A lysine on one helix of the target, a methyltransferase type 11 domain-containing protein, met the starting nanobody in three ways at once: by packing, by a salt bridge and by a hydrogen bond to the binder's backbone. Around it lay a mostly helical site, bordered by the target's C-terminal tail.

Target sequence: MKIVLGAGRTSFSGWVSTQQNELNLLNRKKFEQRFSENSIDAMLAEHVWEHMAMEDGIIAAQNCYDFLKPGGYLRCAVPDAYFRNEEYQKLVQVGGPGPADHAAATHKIVYNYHTFSQVFKKAGFEVDLLEYCDEEGNFHYTYWNEDDGKVGRSFRYDTRNSMNKLGMVSVIIDAKKPLVMTLSSYK

Starting nanobody: QVQLQESGGGLVQPGGSLRLSCAASGRTSGILQMSWFRQAPGKEREFVAVARLITGSTFYADSVQGRFTVSRDDAKNTVYLQMNSLKPEDTAVYYCAIDLLNVEAFEFDYWGQGTQVTVSS

The predicted pose of the binder on its target:
């Protein structure tokens, strides 16, 4: 089973969409009502974690870890604090660009690749970086298959991007549950 | 700062039991999880068990599954490791480790001093 967390209006063939009001990531009992531990093959979350404080994001990541199969993964994307674009940073900042009804109005944090990775490492995941800006603002990209979880606000799939100019990027990771029950938070 | 004190180690025969304790003191608000690790002579430290204190789940290494049980006393910030059906391969120094939820401090994980468990005929 493959699930989308905080899907909104998105739907993908072979994926079960879930909404935050149905599956509260901070509430383990909501997971238990729908799923068994170690039962989910893959999870996809596009622009969900920035709506939680970092500590809550760690708790959410622990809940996801517990319900993924060993060798399963969570593909996760958030706005990138290191992307050097002033209009972008105004849009994604804590509290958003101003209007109370803007989707970003409930942003609580702007992650970079390091702080985002730490959330999932704290939960026991091994983290692969798929897209991110480094401390110098340079963009890095590794090929990822959309069939494994499509991120729309990404290098290849956001129409604001072209070969010579990036308009919309995310920190994109695959957080992988190890095959052997180890806790990478102690590494 | 947080201080960890392990206790309950000792010498035991194969097939015997021991109960380890790990007590946390000092600035203990927001403990995310408490874990047990062990290190045998000449080997790397390995994961044994974890109690996730906020979410309530527990995990065990395959080598101890079904023999070891983690329990906790949240009021005392104490975690126990009940070790049954002990084998010579379980001989190690057992360490308690704590992860705090508070990421603002950028502190390393806290480790205890360790308690020796020796399983020998």
């Amino acid at each position: 089973m493959k699930i989308v967390l905080g899907a909104g209006r998105t739907s993908f063939s072979g994926w079960v969409s879930t909404q935050q009001n149905e599956l509260n990531l901070l509430n383990r009992k909501k997971f238990e009502q729908r799923f068994s531990e170690n039962s989910i093959d893959a999870m996809l979350a596009e622009h969900v974690w920035e709506h939680m404080a970092m500590e809550d994001g760690i708790i959410a990541a622990q809940n996801c870890y517990d319900f993924l199969k060993p060798g399963g993964y969570l593909r996760c994307a958030v706005p990138d604090a290191y992307f050097r674009n002033e209009e972008y940073q105004k849009l994604v900042q804590v509290g958003g660009p101003g209007p109370a009804d803007h989707a970003a109005a409930t942003h609580k944090i702007v992650y970079n690749y390091h702080t985002f990775s730490q959330v999932f490492k704290k939960a026991g995941f091994e983290v692969d970086l798929l897209e991110y800006c480094d401390e110098e603002g340079n963009f890095h990209y590794t090929y990822w298959n959309e069939d494994d979880g499509k991120v729309g606000r990404s290098f290849r799939y956001d129409t604001r991007n072209s070969m010579n100019k990036l308009g919309m990027v995310s920190v994109i990771i695959d957080a992988k549950k190890p095959l052997v029950m180890t806790l990478s938070s102690y590494k | 700062q947080v201080q960890l004190q392990e206790s309950g180690g000792g010498l035991v025969q194969p097939g015997g039991s021991l109960r380890l304790s790990c007590a946390a003191s000092g600035r203990t608000s927001g403990i995310l999880q408490m874990s047990w690790f062990r290190q045998a002579p000449g080997k790397e430290r390995e994961f044994v068990a974890v109690a996730r204190l906020i979410t309530g789940s527990t995990f065990y290494a395959d080598s101890v599954q079904g023999r070891f049980t983690v329990s906790r006393d949240d009021a005392k910030n104490t975690v126990y490791l009940q070790m049954n059906s002990l084998k010579p391969e379980d001989t190690a120094v057992y360490y308690c480790a704590i992860d705090l939820l508070n990421v603002e401090a950028f502190e390393f994980d806290y480790w205890g001093q360790g308690t020796q468990v020796t399983v020998s005929s």

Residues are numbered sequentially along each chain, without an antibody numbering scheme. All structures and binding effects described here were computed, and none was measured.

The lysine was K122. In the starting model, the binder's third complementarity-determining loop, CDR3, engaged it through D99, L100 and D109, while L101 and V103 lay against target M54, E55 and I58. From CDR1, L32 and Q33 met target Q62. From CDR2, R52 paired with target D66. Framework residues F37, F47 and W111 rested on the target's tail. Each mutant was made from the working design, the best at that point, and compared with it.

## Mutant 1: Q33Y and N102T

The variant carrying Q33Y and N102T showed poorer predicted binding. Binder Q33 had hydrogen-bonded to target Q62, whereas N102, in CDR3, had made no consistent contact. The mutant could not be placed reliably on the target. A tyrosine ring may have been too bulky to take over the glutamine's bond, but the threonine could also have disturbed CDR3. Neither change was kept.

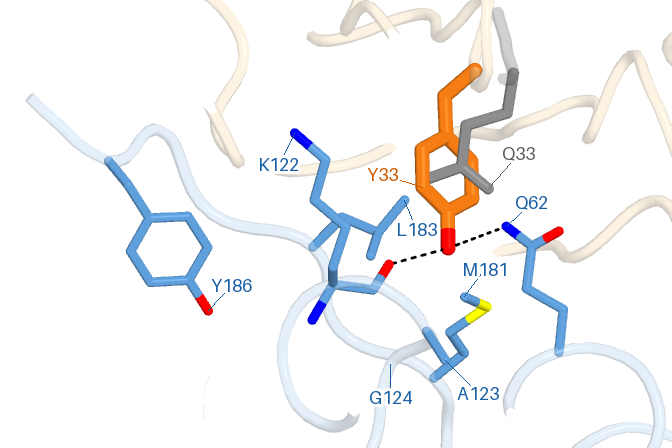
Q33Y near target Q62, K122 and L183, with the old side chain in gray, the new one in orange and target residues in blue. Here and below, any dashes link polar atoms that lie close in one sampled model; the text goes by what most predictions agree on, which may be fewer bonds.

## Mutant 2: Q33N

Under Q33N, the modelled interface became neither appreciably stronger nor weaker. Asparagine carries the same amide as glutamine on a chain one carbon shorter, and it still hydrogen-bonded to target Q62. The bond evidently did not need glutamine's full reach. The working design retained Q33.

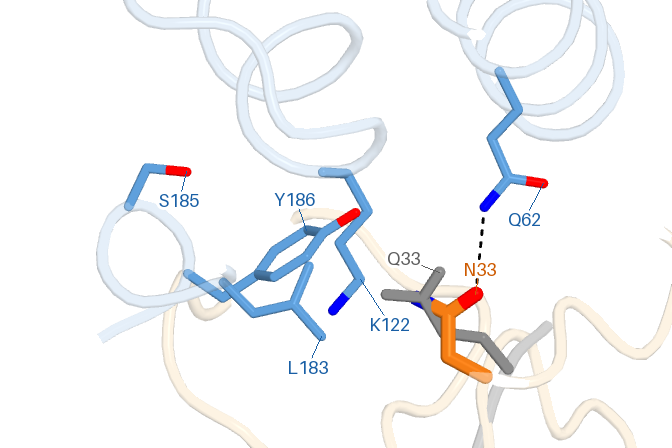
Q33N with target Q62, K122 and L183.

## Mutant 3: L101R and N102H

With L101R and N102H, the binder's predicted hold on the target loosened greatly. Binder L101 had packed against target E55 and I58, while its neighbor N102 had no regular partner. No dependable binding geometry emerged for the mutant. Arginine might seem a match for E55, but it also brought a charge to the nonpolar I58. This pair could not separate that effect from the histidine's, and both changes were dropped.

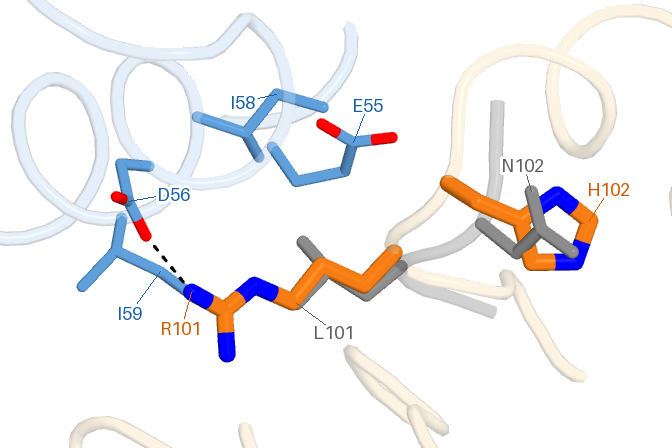
L101R and N102H beside target E55, D56, I58 and I59.

## Mutant 4: T55E and I98Y

When T55E was combined with I98Y, predicted affinity fell far below that of the working design. Binder T55, in CDR2, had only grazed target R28, I59, Q62, N63 and D66, and I98, in CDR3, had no stable contact. The mutant's position on the target was left uncertain. Glutamate may have crowded this edge or been repelled by D66, or tyrosine may have upset the base of CDR3. Both were discarded.

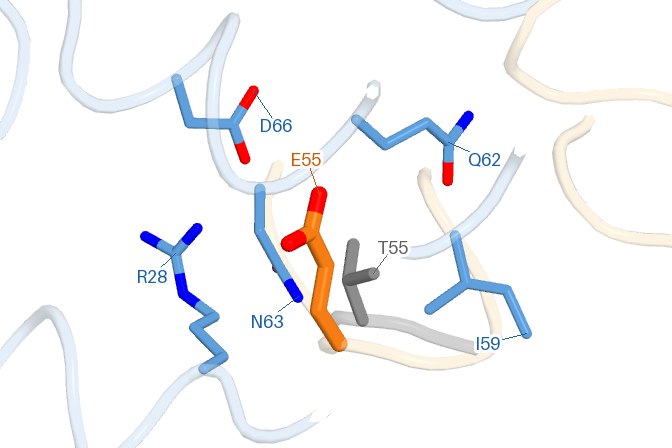
T55E, with the mutant laid onto the earlier design's pose, among target R28, I59, Q62, N63 and D66.

## Mutant 5: L32E and F59M

For L32E with F59M, the computed verdict was a large loss. Binder L32 had rested on target I58 and Q62, and F59, in CDR2, on D66 and M181. The model gave no trustworthy arrangement for the new pair. One change put a carboxylate against a hydrophobic side chain, and the other traded a flat ring for a flexible chain. Either could have spoiled the packing, and neither went forward.

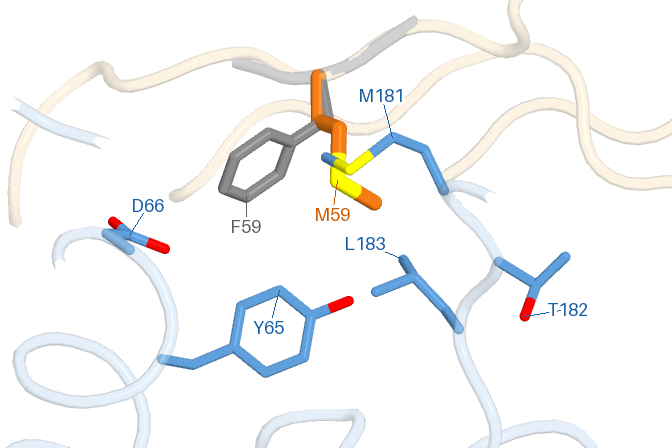
F59M, with the mutant laid onto the earlier design's pose, near target Y65, D66, M181 and L183.

## Mutant 6: Q33D and V103I

The variant with Q33D and V103I showed better predicted binding. Binder D33 preserved the hydrogen bond to target Q62. In CDR3, V103 had reached only target M54, whereas isoleucine, one carbon larger, also packed against T115, Q118 and V119. Binder S57 gained a hydrogen bond to target R28 as well. Fuller coverage of a partly hydrophobic patch was a plausible source of the gain, although the aspartate's share remained unknown. Both changes entered the working design.

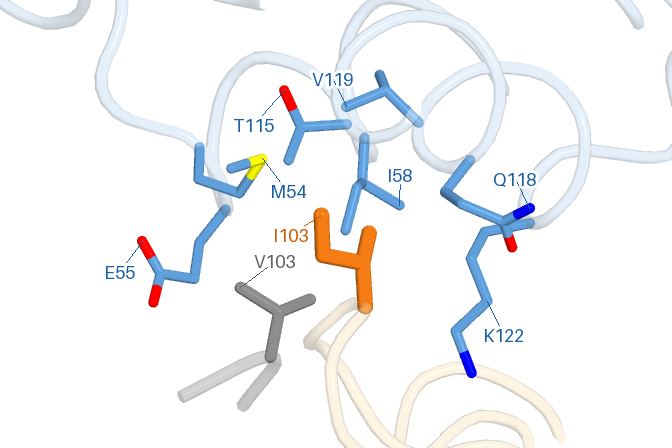
V103I against target M54, T115, Q118 and V119.

## Mutant 7: E107G

Under E107G, the predicted interface became stronger. Binder E107, in CDR3, had held no lasting contact, and the glycine only brushed target K122, Y186 and K187. The clearer differences lay in the framework: binder F37 left target L183 and gained S184 and S185, and F47 gained T182. Removing the side chain, or freeing the backbone, may have let the target's tail settle differently against the binder. The change was carried forward.

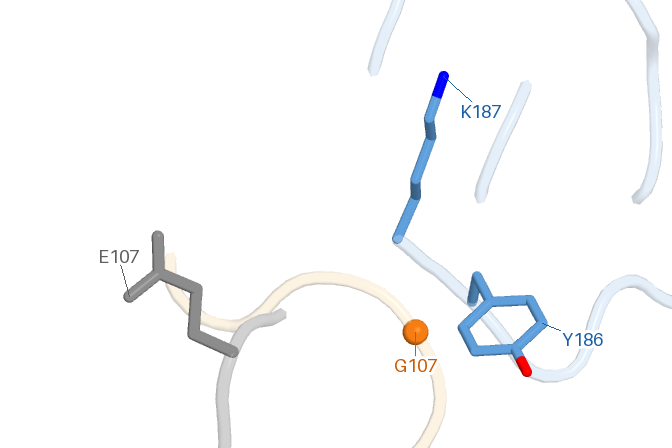
E107G, with the old binder laid onto the new pose, next to target Y186 and K187.

## Mutant 8: R52F and F108S

With R52F and F108S, the modelled hold on the target loosened sharply. Binder R52 had packed against target Q62, formed a salt bridge with D66 and hydrogen-bonded to the backbone of A123. F108, in CDR3, had lain on target L183. The mutant found no reliable placement. Phenylalanine could supply neither of arginine's polar bonds, and serine offered little surface to a leucine, so both changes were plausible causes. Neither was retained.

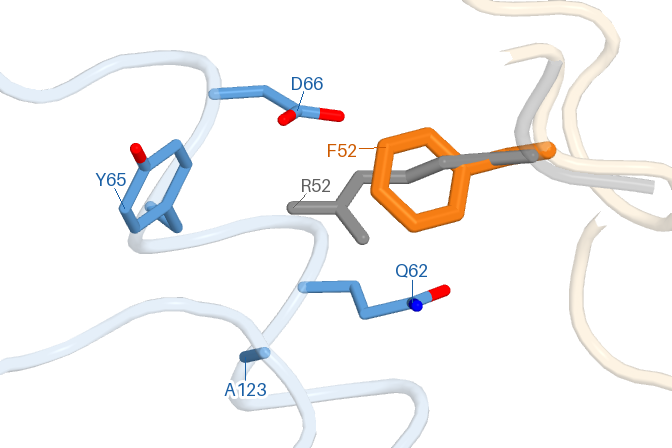
R52F, with the mutant laid onto the earlier design's pose, facing target Q62, Y65, D66 and A123.

## Mutant 9: L101R

With L101R alone, predicted affinity dropped far below that of the working design. Binder L101 had by now been packing against target E55, I58 and I59, and with arginine the complex could not be modelled with confidence. As in mutant 3, but without the histidine, a nearby glutamate did not make arginine acceptable. The two isoleucines probably made this a hydrophobic seat despite the acid beside it. Leucine stayed.

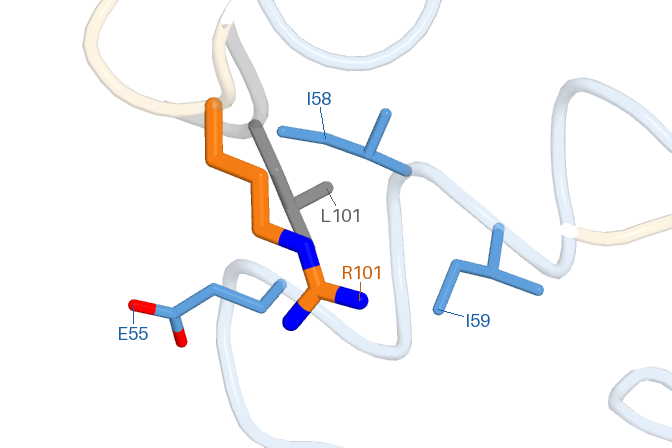
L101R, with the mutant laid onto the earlier design's pose, over target E55, I58 and I59.

## Mutant 10: L32F and F106Y

The computed verdict on L32F with F106Y was a heavy loss. Binder L32 had fitted against target I58 and Q62, and F106, in CDR3, against Q118 and K187. No convincing bound arrangement remained. Both changes looked conservative, yet both added bulk: a ring in place of a branched chain, and a hydroxyl on an existing ring. Crowding at either position could explain the result, and the pair was set aside.

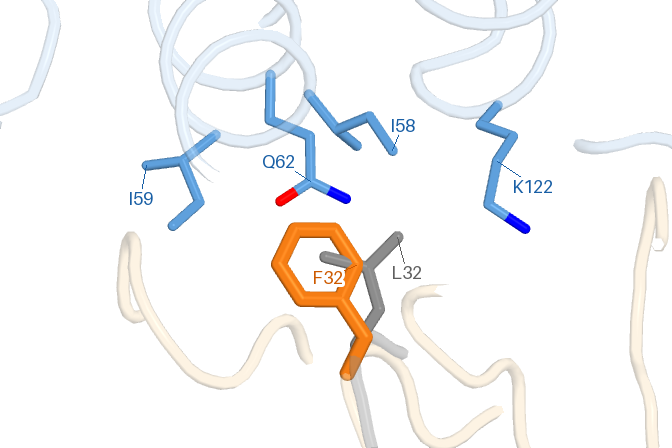
L32F near target I58, I59, Q62 and K122.

## Mutant 11: A105S and F106L

The variant bearing A105S and F106L showed improved predicted binding. Binder residue 105 kept its backbone hydrogen bond to target K122. Where F106 had met target Q118 and K187, leucine packed against Q118, K121 and K122. Binder I103 also gained a backbone hydrogen bond to Q118, while L101 lost touch with I59. The smaller leucine may have let CDR3 sit closer to the helix, against the hydrocarbon stems of the lysines, though the serine could have contributed. Both changes were adopted.

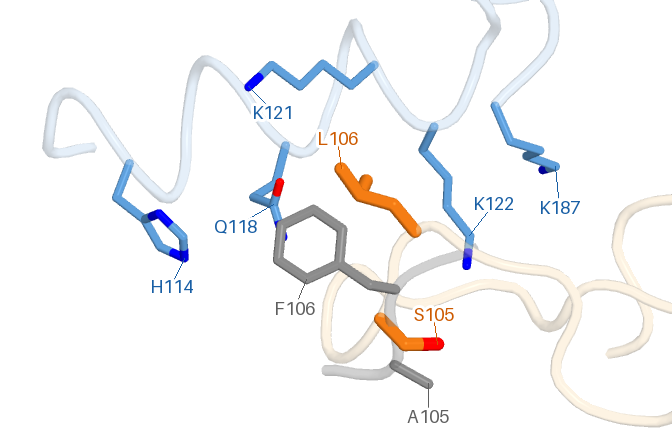
F106L and A105S alongside target Q118, K121, K122 and K187.

## Mutant 12: R52T

Under R52T, the modelled interface became much weaker. Binder R52 had joined target Q62, D66 and the A123 backbone, and the threonine mutant had no well-defined position on the target. Threonine is polar but short and uncharged. Together with the phenylalanine of mutant 8, it suggested that this position needed arginine's reach, charge and hydrogen-bond donors. R52 remained.

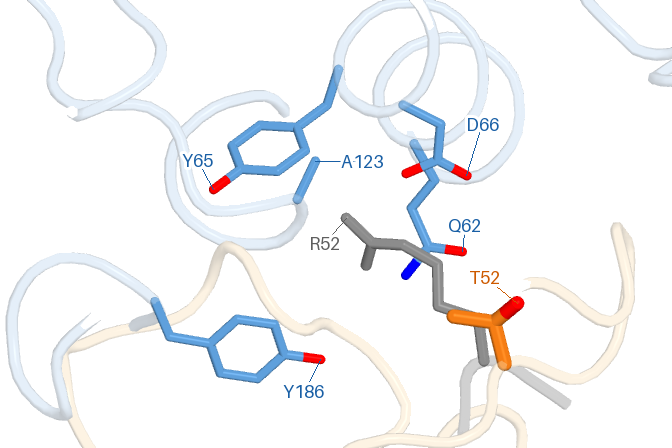
R52T, with the mutant laid onto the earlier design's pose, opposite target Q62, D66 and A123.

## Mutant 13: S57G

With S57G, the binder's predicted hold tightened. Binder S57, in CDR2, had hydrogen-bonded to target R28 and D66, which glycine merely skimmed. Elsewhere, binder R52 added packing against D66, framework D62 met target M181, and F108 again lay on L183. The local contacts did not explain the gain. Possibly the serine's bonds had been worth little in competition with water, and glycine let neighboring residues fit better. The change joined the working design.

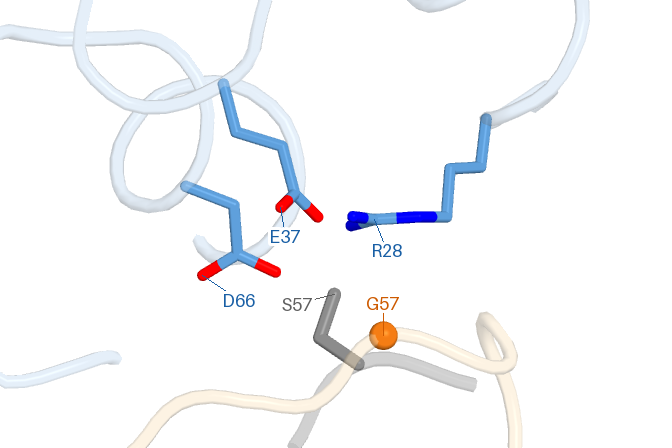
S57G near target R28, E37 and D66.

## Mutant 14: T55Y and F59I

For T55Y with F59I, predicted affinity decreased steeply. Binder T55 had lightly touched target R28, I59, Q62 and N63, whereas tyrosine grazed only R28 and K29. Binder F59 had spanned target Y65, M181 and L183, but isoleucine kept only M181. Binder F37 also lost S184 and S185, and F47 lost T182. The phenyl ring may have helped seat the tail, although the tyrosine could equally have shifted the binder. Neither change was kept.

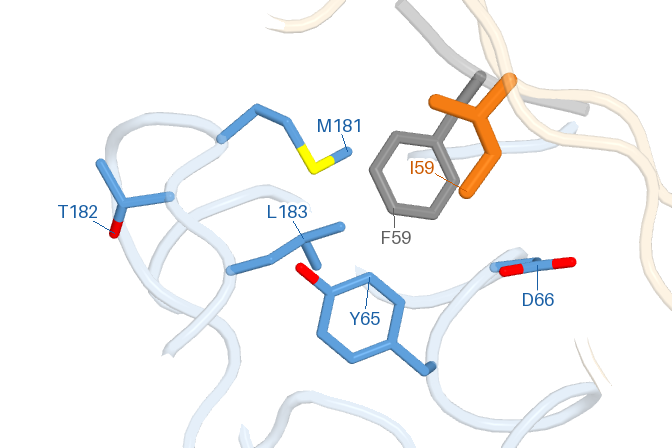
F59I beside target Y65, M181 and L183.

## Mutant 15: T55Q

The computed verdict on T55Q was a large loss. Glutamine gave up threonine's light contacts with target I59, Q62 and N63 and only skimmed N27, R28 and K29. Binder F37 lost target S185, F47 lost M181, and R52 lost its packing against D66. Glutamate, tyrosine and glutamine are all larger than threonine, and all appeared in much poorer mutants, though only glutamine was tested alone. Limited room was a reasonable inference, and T55 stayed.

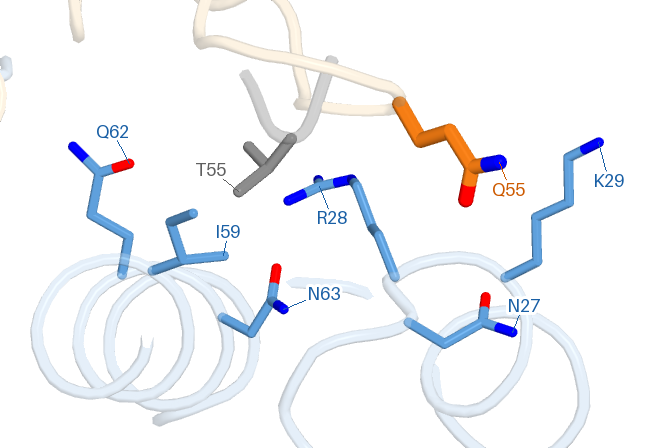
T55Q among target N27, R28, K29, I59, Q62 and N63.

## The resulting design

The best design overall was mutant 13, which carried Q33D, S57G, V103I, A105S, F106L and E107G. It was predicted to bind far better than the starting nanobody, and its interface was modelled with confidence.

Final sequence: QVQLQESGGGLVQPGGSLRLSCAASGRTSGILDMSWFRQAPGKEREFVAVARLITGGTFYADSVQGRFTVSRDDAKNTVYLQMNSLKPEDTAVYYCAIDLLNIESLGFDYWGQGTQVTVSS

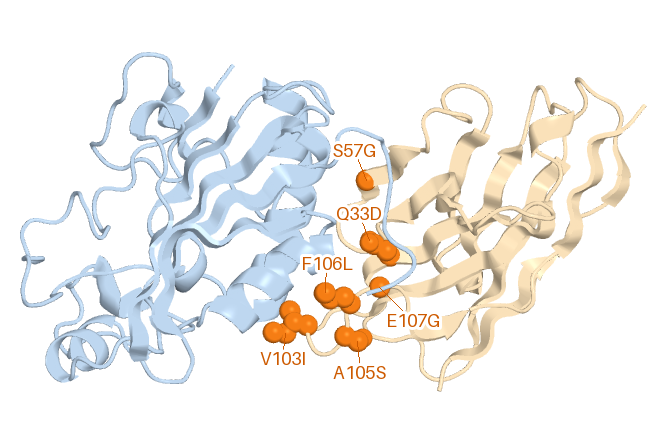
The whole final complex, with the target in pale blue, the binder in pale orange and side chains that differ from the start as orange spheres.

## What the target asked of a binder

The predictions favored a CDR3 wrapped around target K122, with a salt bridge from D99 and backbone hydrogen bonds from L100, N102 and S105. Aliphatic side chains suited the surrounding helices: L101 on target E55 and I58, I103 between M54 and V119, and L106 along Q118 and K121. The last two were each introduced with a second change, so their individual worth was not established.

Elsewhere, the models favored arginine at binder position 52 to meet target D66 and the A123 backbone, leucine at 32 against I58, and a modest polar side chain at 33 for Q62, whether glutamine, asparagine or aspartate. Binder F37, F47, F59 and F108 gave the target's tail an aromatic surface to rest on. Glycine was preferred at 57 and 107.

The clearest things to avoid, by prediction, were arginine at 101, the loss of arginine at 52 and a larger side chain at 55. Replacing L32 or F59 also fared badly, though only in paired changes. A nearby opposite charge did not ensure a computed gain, and a position with only faint contacts was not necessarily free to change.